Side-chain replacements in a minibinder against Bacillus anthracis PrpE

The binder covers a surface rich in lysine and arginine on its target, the asymmetrical bis(5'-nucleosyl)-tetraphosphatase PrpE. Helices and loops both contribute to this site, which also offers histidines and some nonpolar side chains.

Target sequence: MKYDIIGDIHGCLQEFQNLTEKLGYNWSSGLPVHPDQRKLAFVGDITDRGPHSLRMIEIVWELVIHKKVAYYAPGNHCNKLYRFFLGRNVTIAHGLETTVAEYEALPSHKQNMIKEKFITLYEQSPLYHILDEKRLLVCHAGIRQDYIGRQDKKVQTFVLYGDITGEKHADGSPVRRDWAKEYKGTTWIVYGHTPVKEPRFVNHTVNIDTGAVFGGRLTALRYPEMETVSVPSSLPFVPEKFRPIS

Starting binder sequence: DEEVEFTEDDQDLFQFGKDLLTKIADMVNGLEDMIAYAKKVLSSPKKSEKQVERLFDLFYEVIDEFLSPDDF

Co-folded model of the target and the binder:
């Protein structure tokens, strides 16, 4: 089976359409369909900050839940939106305000529909996907080798937030450990979460979050080809969002 | 909400939760009610799955707001 794994979209619908068209997907049905039956896989964070978060929810729900031709691994923005839809007290900040604004502008019946679609998408999706007879793993923020096969809250915290320590650099930004340097497995781990200027290959891992919503690029990894393909973002470039790891 | 008895593997999870709570408490002022709830749940010999779910929802709110804000 062949896959196209898509980095953090954050409501960047135009970039997602441009990228999938560059990858050979046809949109005539209103959904991206590849003539060679390639399947999409999302590293999460399909919402927040960008202009079309709700439409991204609908597309991903259709592909993953209805058509069953794509895979979705949840990100930290997805978990926060999920908590919001469950009625938990969440702070409407750090990008969530754009998705909530889109949602609140809808009539009630459409609000109910998109809410139920997202809850279904989130609840029916595992923390990460093991694909291609264990040769490929897709997750949001990375995963430690010793966590593979587990689905507990410790693993959930890592795949949503990455290898955080609670420490901060002098400028106040959080210290993040470079878990990928310690990974010695042969399963390819494809992930995002931390924006990088170019796809970052370390051992058998690759970070494909090239910061589309921050004016970088939207990147896909073609598997098993191991080829990266990207399109430029139309959004303003925000260089401080592309921080060094650790 | 039904209380369940957790195994030794679950004890590792709850020790991880205690370590995370300590980091949060050291870094954040003004979250007294959340910290009190977390300490109550983590110190209890029996917990429900709903309590554990709500505990991690609270941890994620703090992580979102204080440990990983605006970066991702």
């Amino acid at each position: 089976m062949k896959y196209d794994i898509i980095g953090d979209i954050h409501g960047c619908l135009q970039e997602f359409q441009n990228l999938t068209e560059k990858l050979g997907y046809n949109w005539s049905s209103g959904l991206p369909v590849h003539p060679d039956q390639r399947k999409l896989a999302f590293v999460g964070d399909i919402t927040d900050r960008g202009p079309h978060s709700l439409r991204m929810i609908e597309i991903v729900w259709e592909l993953v839940i209805h058509k069953k031709v794509a895979y979705y691994a949840p990100g930290n923005h997805c978990n926060k939106l999920y908590r919001f839809f469950l009625g938990r007290n969440v702070t409407i900040a750090h990008g969530l305000e754009t998705t909530v604004a889109e949602y609140e502008a809808l009539p009630s019946h459409k609000q109910n529909m998109i809410k139920e679609k997202f809850i279904t998408l989130y609840e029916q999706s595992p923390l990460y996907h093991i694909l291609d007879e264990k040769r490929l793993l897709v997750c949001h923020a990375g995963i430690r080798q010793d966590y593979i096969g587990r689905q507990d809250k410790k693993v959930q915290t890592f795949v949503l937030y990455g290898d955080i320590t609670g420490e901060k650099h002098a400028d106040g930004s959080p210290v993040r450990r470079d878990w990928a340097k310690e990974y010695k497995g042969t399963t390819w781990i494809v992930y995002g979460h931390t924006p990088v200027k170019e796809p970052r290959f370390v051992n058998h891992t690759v970070n494909i979050d090239t910061g589309a919503v921050f004016g970088g690029r939207l990147t896909a990894l073609r598997y098993p080809e191991m080829e990266t393909v990207s399109v430029p973002s139309s959004l303003p470039f925000v260089p401080e969002k592309f921080r060094p790891i650790s | 909400d039904e209380e369940v008895e957790f195994t030794e593997d679950d004890q590792d999870l709850f020790q991880f939760g205690k370590d995370l709570l300590t980091k949060i408490a050291d870094m954040v002022n003004g979250l007294e009610d959340m910290i009190a709830y977390a300490k109550k749940v983590l110190s209890s010999p029996k917990k429900s799955e709903k309590q554990v779910e709500r505990l991690f929802d609270l941890f994620y709110e703090v992580i979102d707001e204080f440990l990983s804000p605006d970066d991702f």

The 72-residue binder engages mainly through helix 1, helix 3 and its C-terminal tail. Each step is compared with the baseline, the best design so far, and residues belong to the binder unless marked as the target's. All structures and outcomes here are computed, and none rests on measurement.

1. L13S/F16K/D71N is predicted to leave binding about as strong as in the starting design. In helix 1, S13 only grazes target K153 and K154, while K16 trades packing for a like charge beside target K154. In the tail, N71 exchanges a salt bridge to target R243 for a hydrogen bond to target R49. The pose shifts and D9 pairs with target R150, perhaps compensating. The baseline stays.

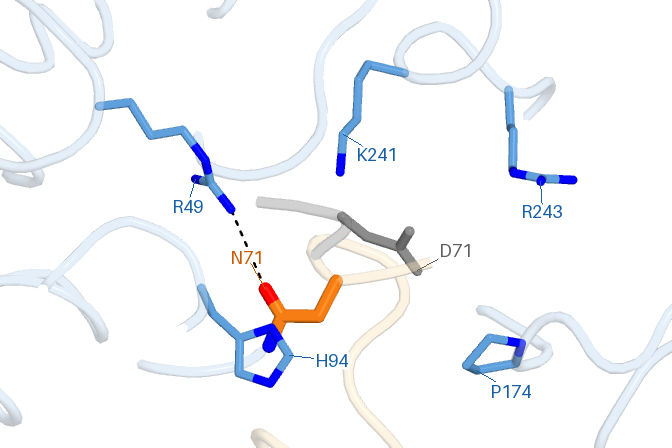
D71N, with the old side chain gray, the new one orange, and target residues including R49, H94 and R243 blue. Throughout, dashed lines are the polar contacts of just the one model drawn; the text follows the consensus of the predictions, so the two can differ.

2. The predicted change in binding for F16E/M27L/D70S is a decrease. E16 loses the ring's packing against target K154 and T157, L27 leaves target G166 and K168, and S70 trades target H94 and K241 for target R49. Neighboring helix 1 contacts also disappear, suggesting a loosened helix. The set is dropped.

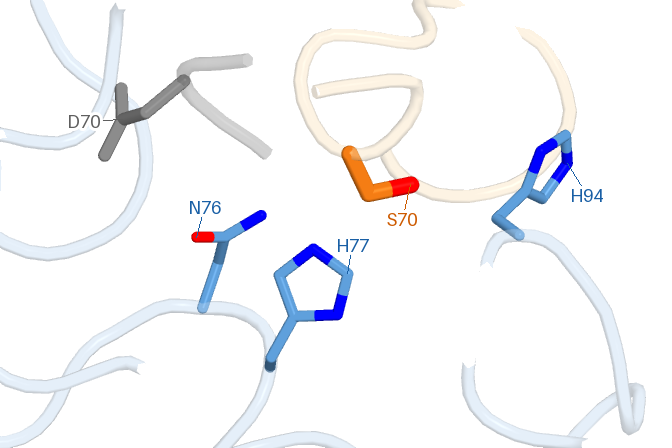
D70S near target N76, H77 and H94, with the old binder laid onto the new pose.

3. Against the baseline, modelled binding of E61Y/D64V is judged far worse. Both helix 3 acids formed salt bridges with target R83, with E61 also hydrogen bonding to target T91 and D64 to target Y161. The discarded variant cannot be placed reliably, so loss of this network is only a likely explanation.

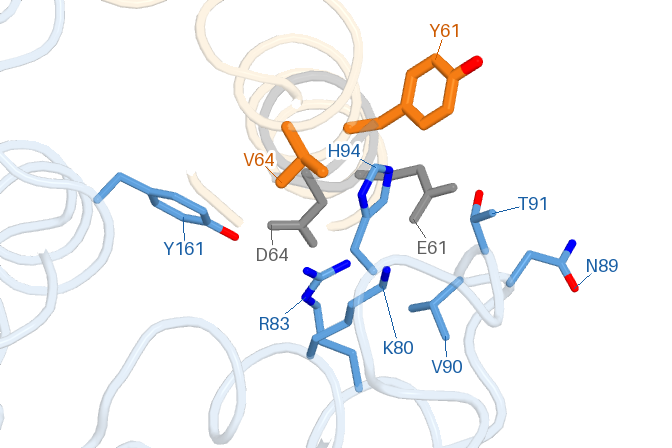
E61Y/D64V with target K80, R83, T91 and Y161.

4. The computed effect of D12E/L13S/M27Q on binding is positive. The longer E12 reaches target R150 as well as K154. The small, polar S13 hydrogen bonds to target D152 and the backbone of target K154, while Q27 keeps little of methionine's packing. A richer polar network along helix 1 plausibly explains the gain, and this variant becomes the baseline.

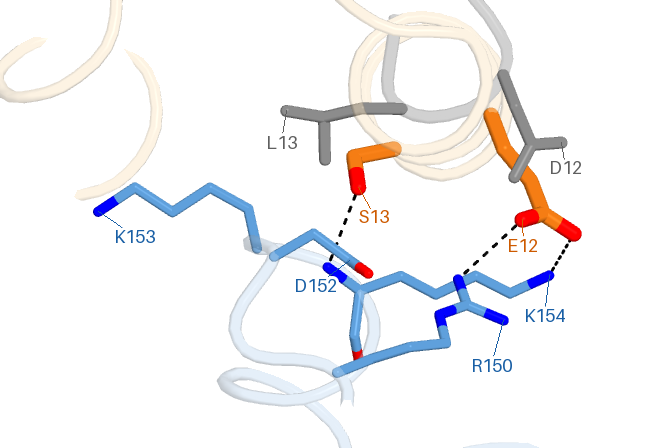
D12E/L13S with target R150, D152, K153 and K154.

5. The bottom line on E12Q/L20S/D71N is poorer predicted binding. Neutral Q12 loses the salt bridges to target R150 and K154, N71 loses the one to target R243, and S20 gives up a faint contact with target G166. The loss of two acids facing this basic surface may contribute. The baseline holds.

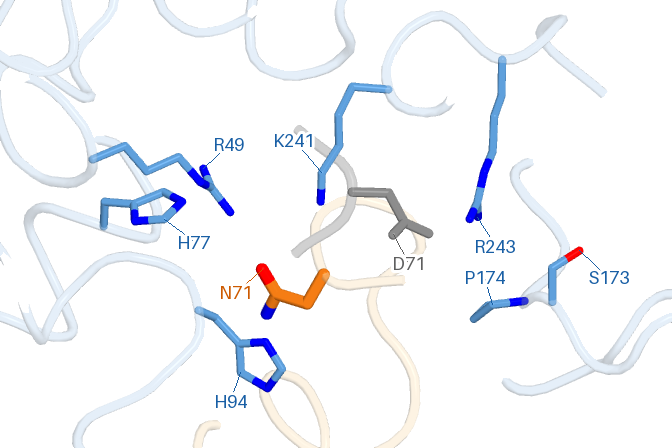
D71N with target R49, H94 and R243.

6. Q27W/R54Y/D57Q is expected to make binding far weaker than the baseline's. W27 merely brushes target G166. In helix 3, Y54 and Q57 both hydrogen bond to target R88, but the salt bridge from D57 is gone. That loss, along with lost helix 1 contacts, could outweigh the new bonds. Nothing is kept.

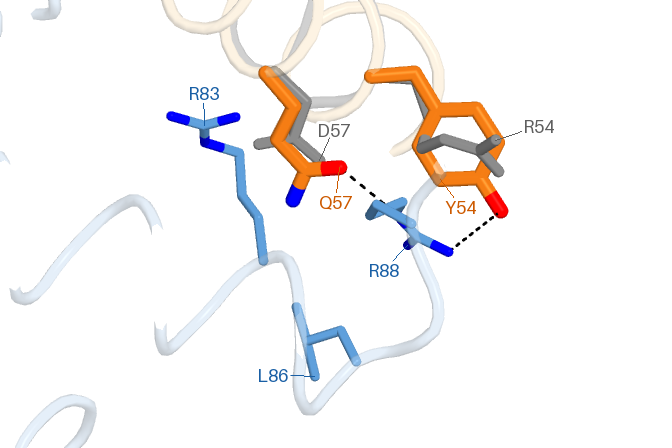
R54Y/D57Q with target R83, L86 and R88.

7. For K23N/F56M/E65I, essentially no change in binding is predicted. N23 hydrogen bonds to the target backbone at G166 instead of T165, and M56 still rests against target K153. I65 forfeits a salt bridge to target K80, but the binder shifts and D9 gains one to target K154, possibly balancing it. The baseline stands.

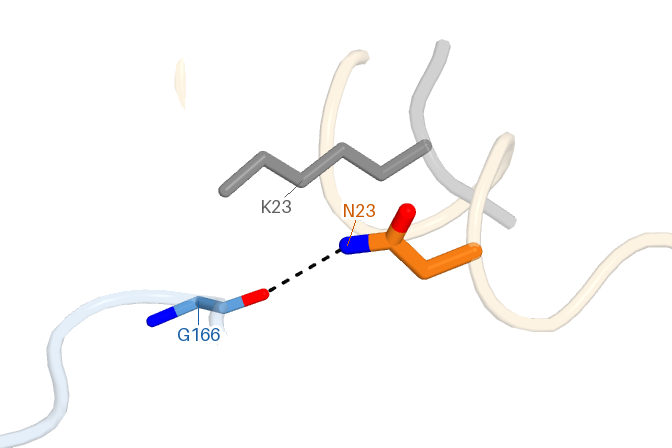
K23N beside target G166, with the old binder laid onto the new pose.

8. Compared with the baseline, D9E/Q27E/D71N is judged roughly equivalent in modelled binding. E9 lies against target R150 without the former salt bridge, E27 remains peripheral, and N71 moves from target R243 to target H94. A regained bridge between E53 and target K153 may offset the losses. The set is not adopted.

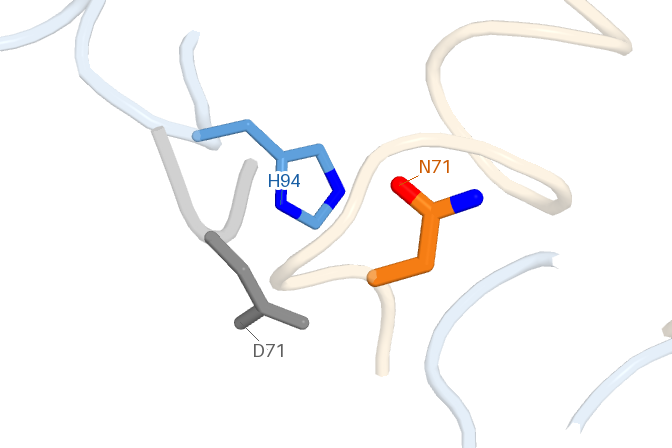
D71N beside target H94, with the old binder laid onto the new pose.

9. The predicted effect of I63L/D64L on binding is strongly negative. I63 sat against target Y161 and I164, while D64 bonded to target R83 and Y161. No dependable pose emerges, and the variant is dropped. As in step 3, a nonpolar residue replaces D64, suggesting that this acid matters, although neither step isolates it.

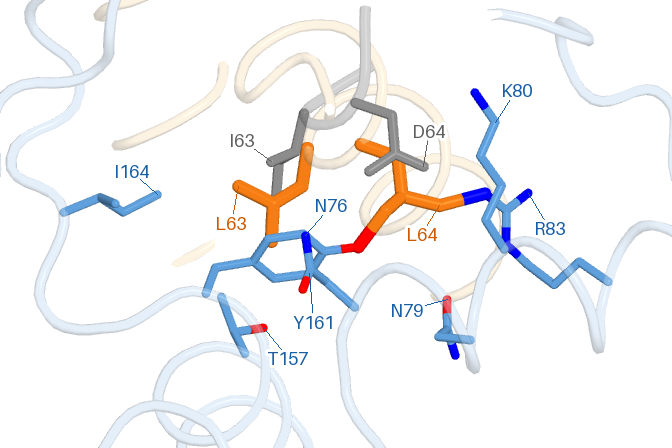
I63L/D64L with target K80, R83, Y161 and I164.

10. S13N/F14Y/Y60W comes down to much poorer expected binding. N13 preserves serine's hydrogen bonds, and position 14 stays off the interface. In helix 3, W60 loses tyrosine's hydrogen bond to target Q156 and its packing against target L160. The larger ring may fit badly, and both helix 1 bridges to target R150 also vanish. The baseline remains.

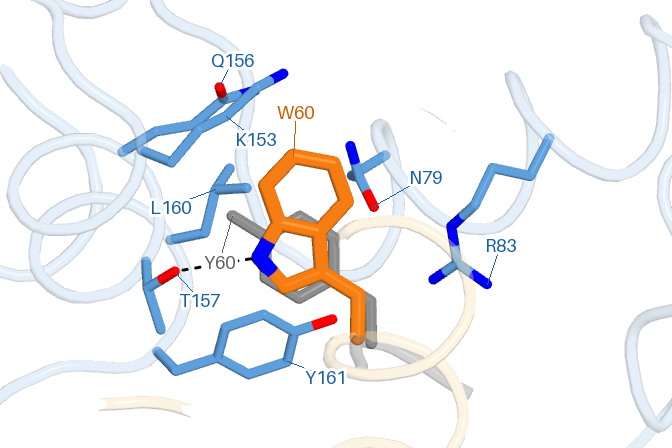
Y60W with target Q156, T157, L160 and Y161.

11. L20S/L67W/D70E is predicted to weaken binding relative to the baseline. W67 adds hydrogen bonds to the target backbone at T165 and G166, and E70 reaches target R49, N76 and H77. However, S20 loses its slight contact, and helix 1 loses bridges to target R150 and K154. Gains at one end may cost contacts at the other, and the set is rejected.

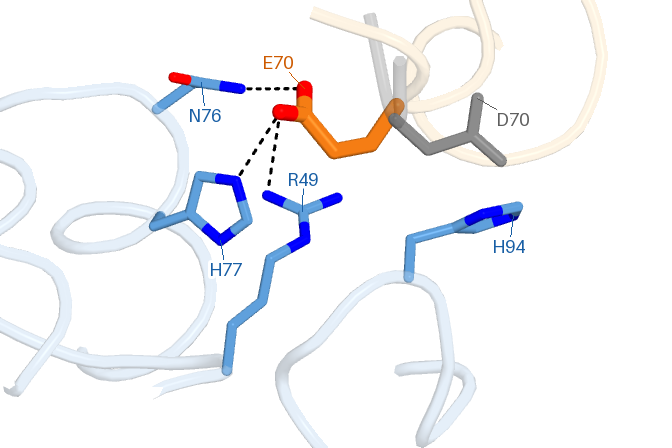
D70E with target R49, N76, H77 and H94.

12. The computed change in binding for D9E/D70S/D71N is a large increase. E9 keeps the bridge to target R150. The tail sheds two charges and rearranges: S70 leaves target H94 for target P174, and N71 leaves target R243 to hydrogen bond with target R49 and N76. Step 8 shared D9E/D71N without benefit, and D70S appeared in the losing step 2, so the combination may be what counts. This becomes the baseline.

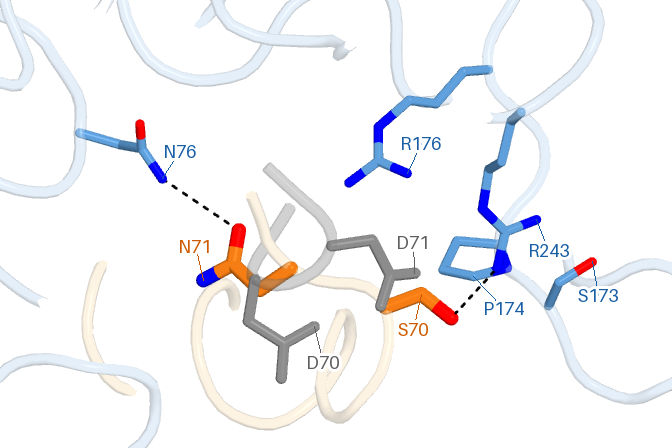
D70S/D71N with target N76, P174 and R243, with the old binder laid onto the new pose.

13. Set against the baseline, R54I/Y60F is judged slightly better in predicted binding. I54 still touches target R88 without bringing a positive charge, and E53 now pairs with that arginine. F60 gives up hydrogen bonds to target Q156 and T157 but retains the ring's packing and adds target N79. Reduced repulsion may help, and both replacements are carried forward.

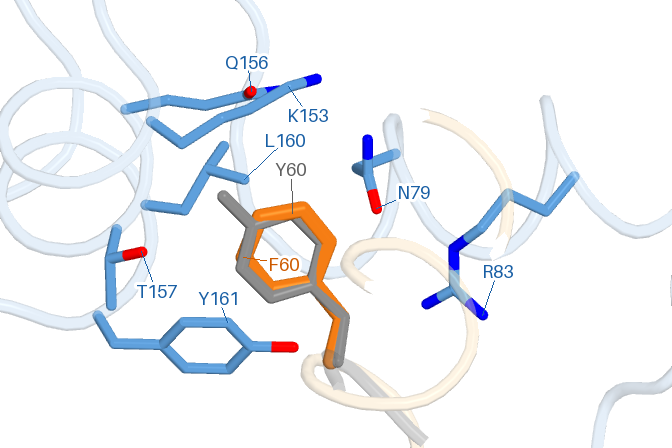
Y60F with target N79, Q156, T157, L160 and Y161.

14. The modelled effect of E12I/S13Y/D57Q on binding is strongly negative. I12 cannot form salt bridges with target R150 and K154. Bulky Y13 hydrogen bonds to target T157 at the expense of serine's bonds to target D152 and the adjacent backbone. Q57 loses the bridge to target R88, as in step 6. These polar losses probably add up, and the baseline is retained.

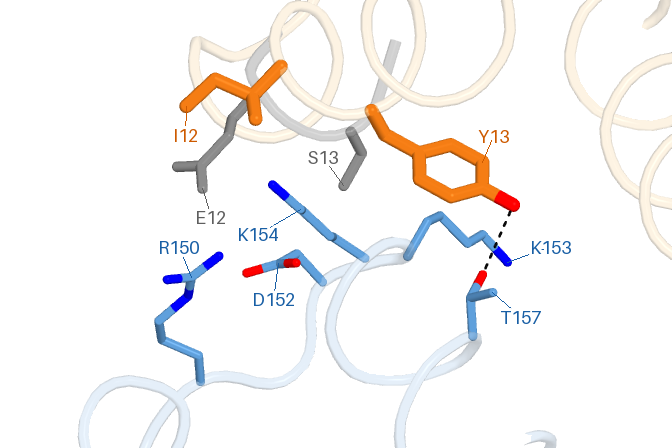
E12I/S13Y with target R150, D152, K154 and T157.

15. The verdict on E9Y/F56D/F72S is poorer predicted binding. Y9 loses the bridge to target R150, while D56 replaces packing with a bridge to target K153. S72 abandons the ring's seat against target R176, H193, T194 and P195 for target D171. Vacating that patch is a plausible cost, and the set is dropped.

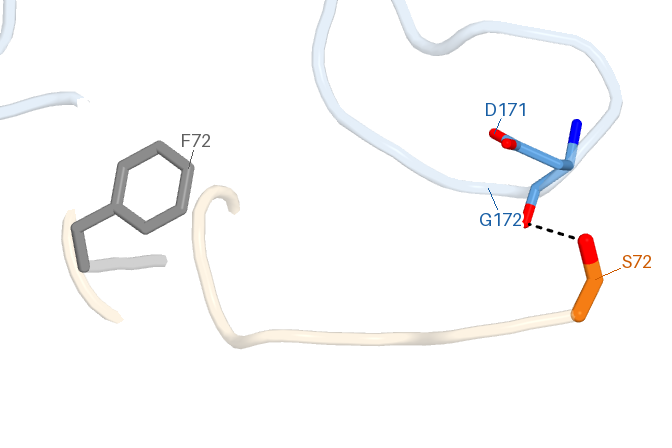
F72S beside target D171 and G172, with the old binder laid onto the new pose.

16. F16Q/L31F/I63V is predicted to bind less strongly than the baseline. Q16 keeps target K154 but loses target T157, and the shorter V63 keeps target Y161 but loses target I164. Loop residue 31 only skims target T91 either way. Thinner packing, with the loss of E12's bridge to target K154, may be responsible. Nothing carries forward.

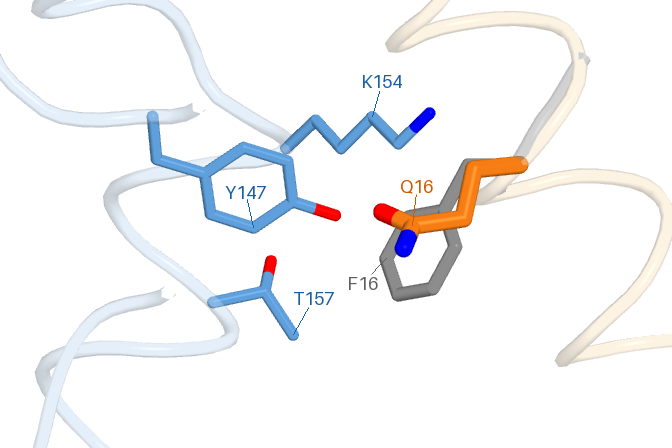
F16Q with target Y147, K154 and T157.

17. The expected change in binding for F56Y/F60Y/F66L is about nil. Y56 still lies against target K153, Y60 restores hydrogen bonds to target Q156 and T157, and L66 holds target K168 while releasing target G166 and P174. Polar gains may balance packing losses, and the baseline is unchanged.

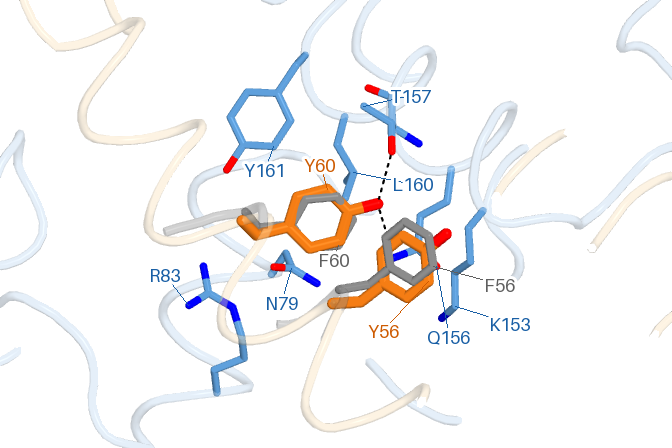
F56Y/F60Y with target K153, Q156, T157 and Y161.

18. Relative to the baseline, computed binding of I24S/E61H/S68Y is judged far worse. S24 retains little contact with target G166, while Y68 leaves target H94 for extensive contacts around target G166 and P174. H61 loses the bridge to target R83 and the hydrogen bonds to target T91. Together with step 3, this suggests that E61 is important, though it is never replaced alone. The set is discarded.

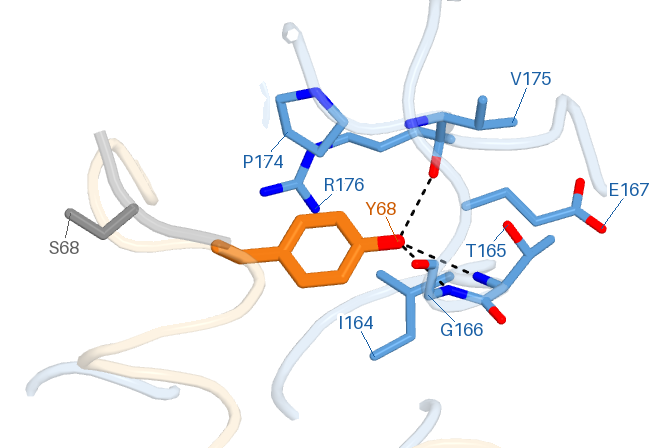
S68Y with target I164, G166, P174 and R176.

The best design overall comes from step 13 and is predicted to bind far better than the start. It carries D9E/D12E/L13S/M27Q/R54I/Y60F/D70S/D71N.

Final binder sequence: DEEVEFTEEDQESFQFGKDLLTKIADQVNGLEDMIAYAKKVLSSPKKSEKQVEILFDLFFEVIDEFLSPSNF

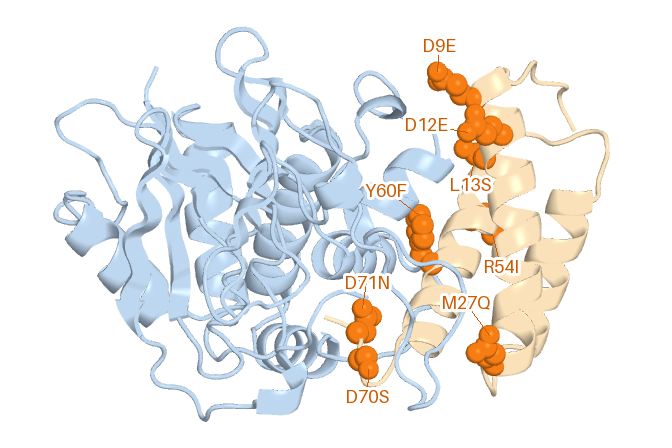
The whole final complex, with the target pale blue, the binder pale orange and side chains that differ from the start as orange spheres.

Because replacements always come in groups, preferences at single positions are inferences. In helix 3, the predictions favor acids at 57, 61 and 64, facing target R88, R83 and K80. They also favor phenylalanine or tyrosine at 60 and isoleucine at 63 against target Y161, with isoleucine at 54 beside target R88. In helix 1, they favor an acid at 9, glutamate at 12 and serine at 13 along target R150 to K154, with F16 packing nearby. In the tail, they favor neutral, polar S70 and N71 together, followed by F72 against target R176 and H193 to P195.

The predictions argue against removing the three central acids, placing tryptophan at 60 or tyrosine at 13, and adding bulky side chains whose new contacts come with the loss of established salt bridges.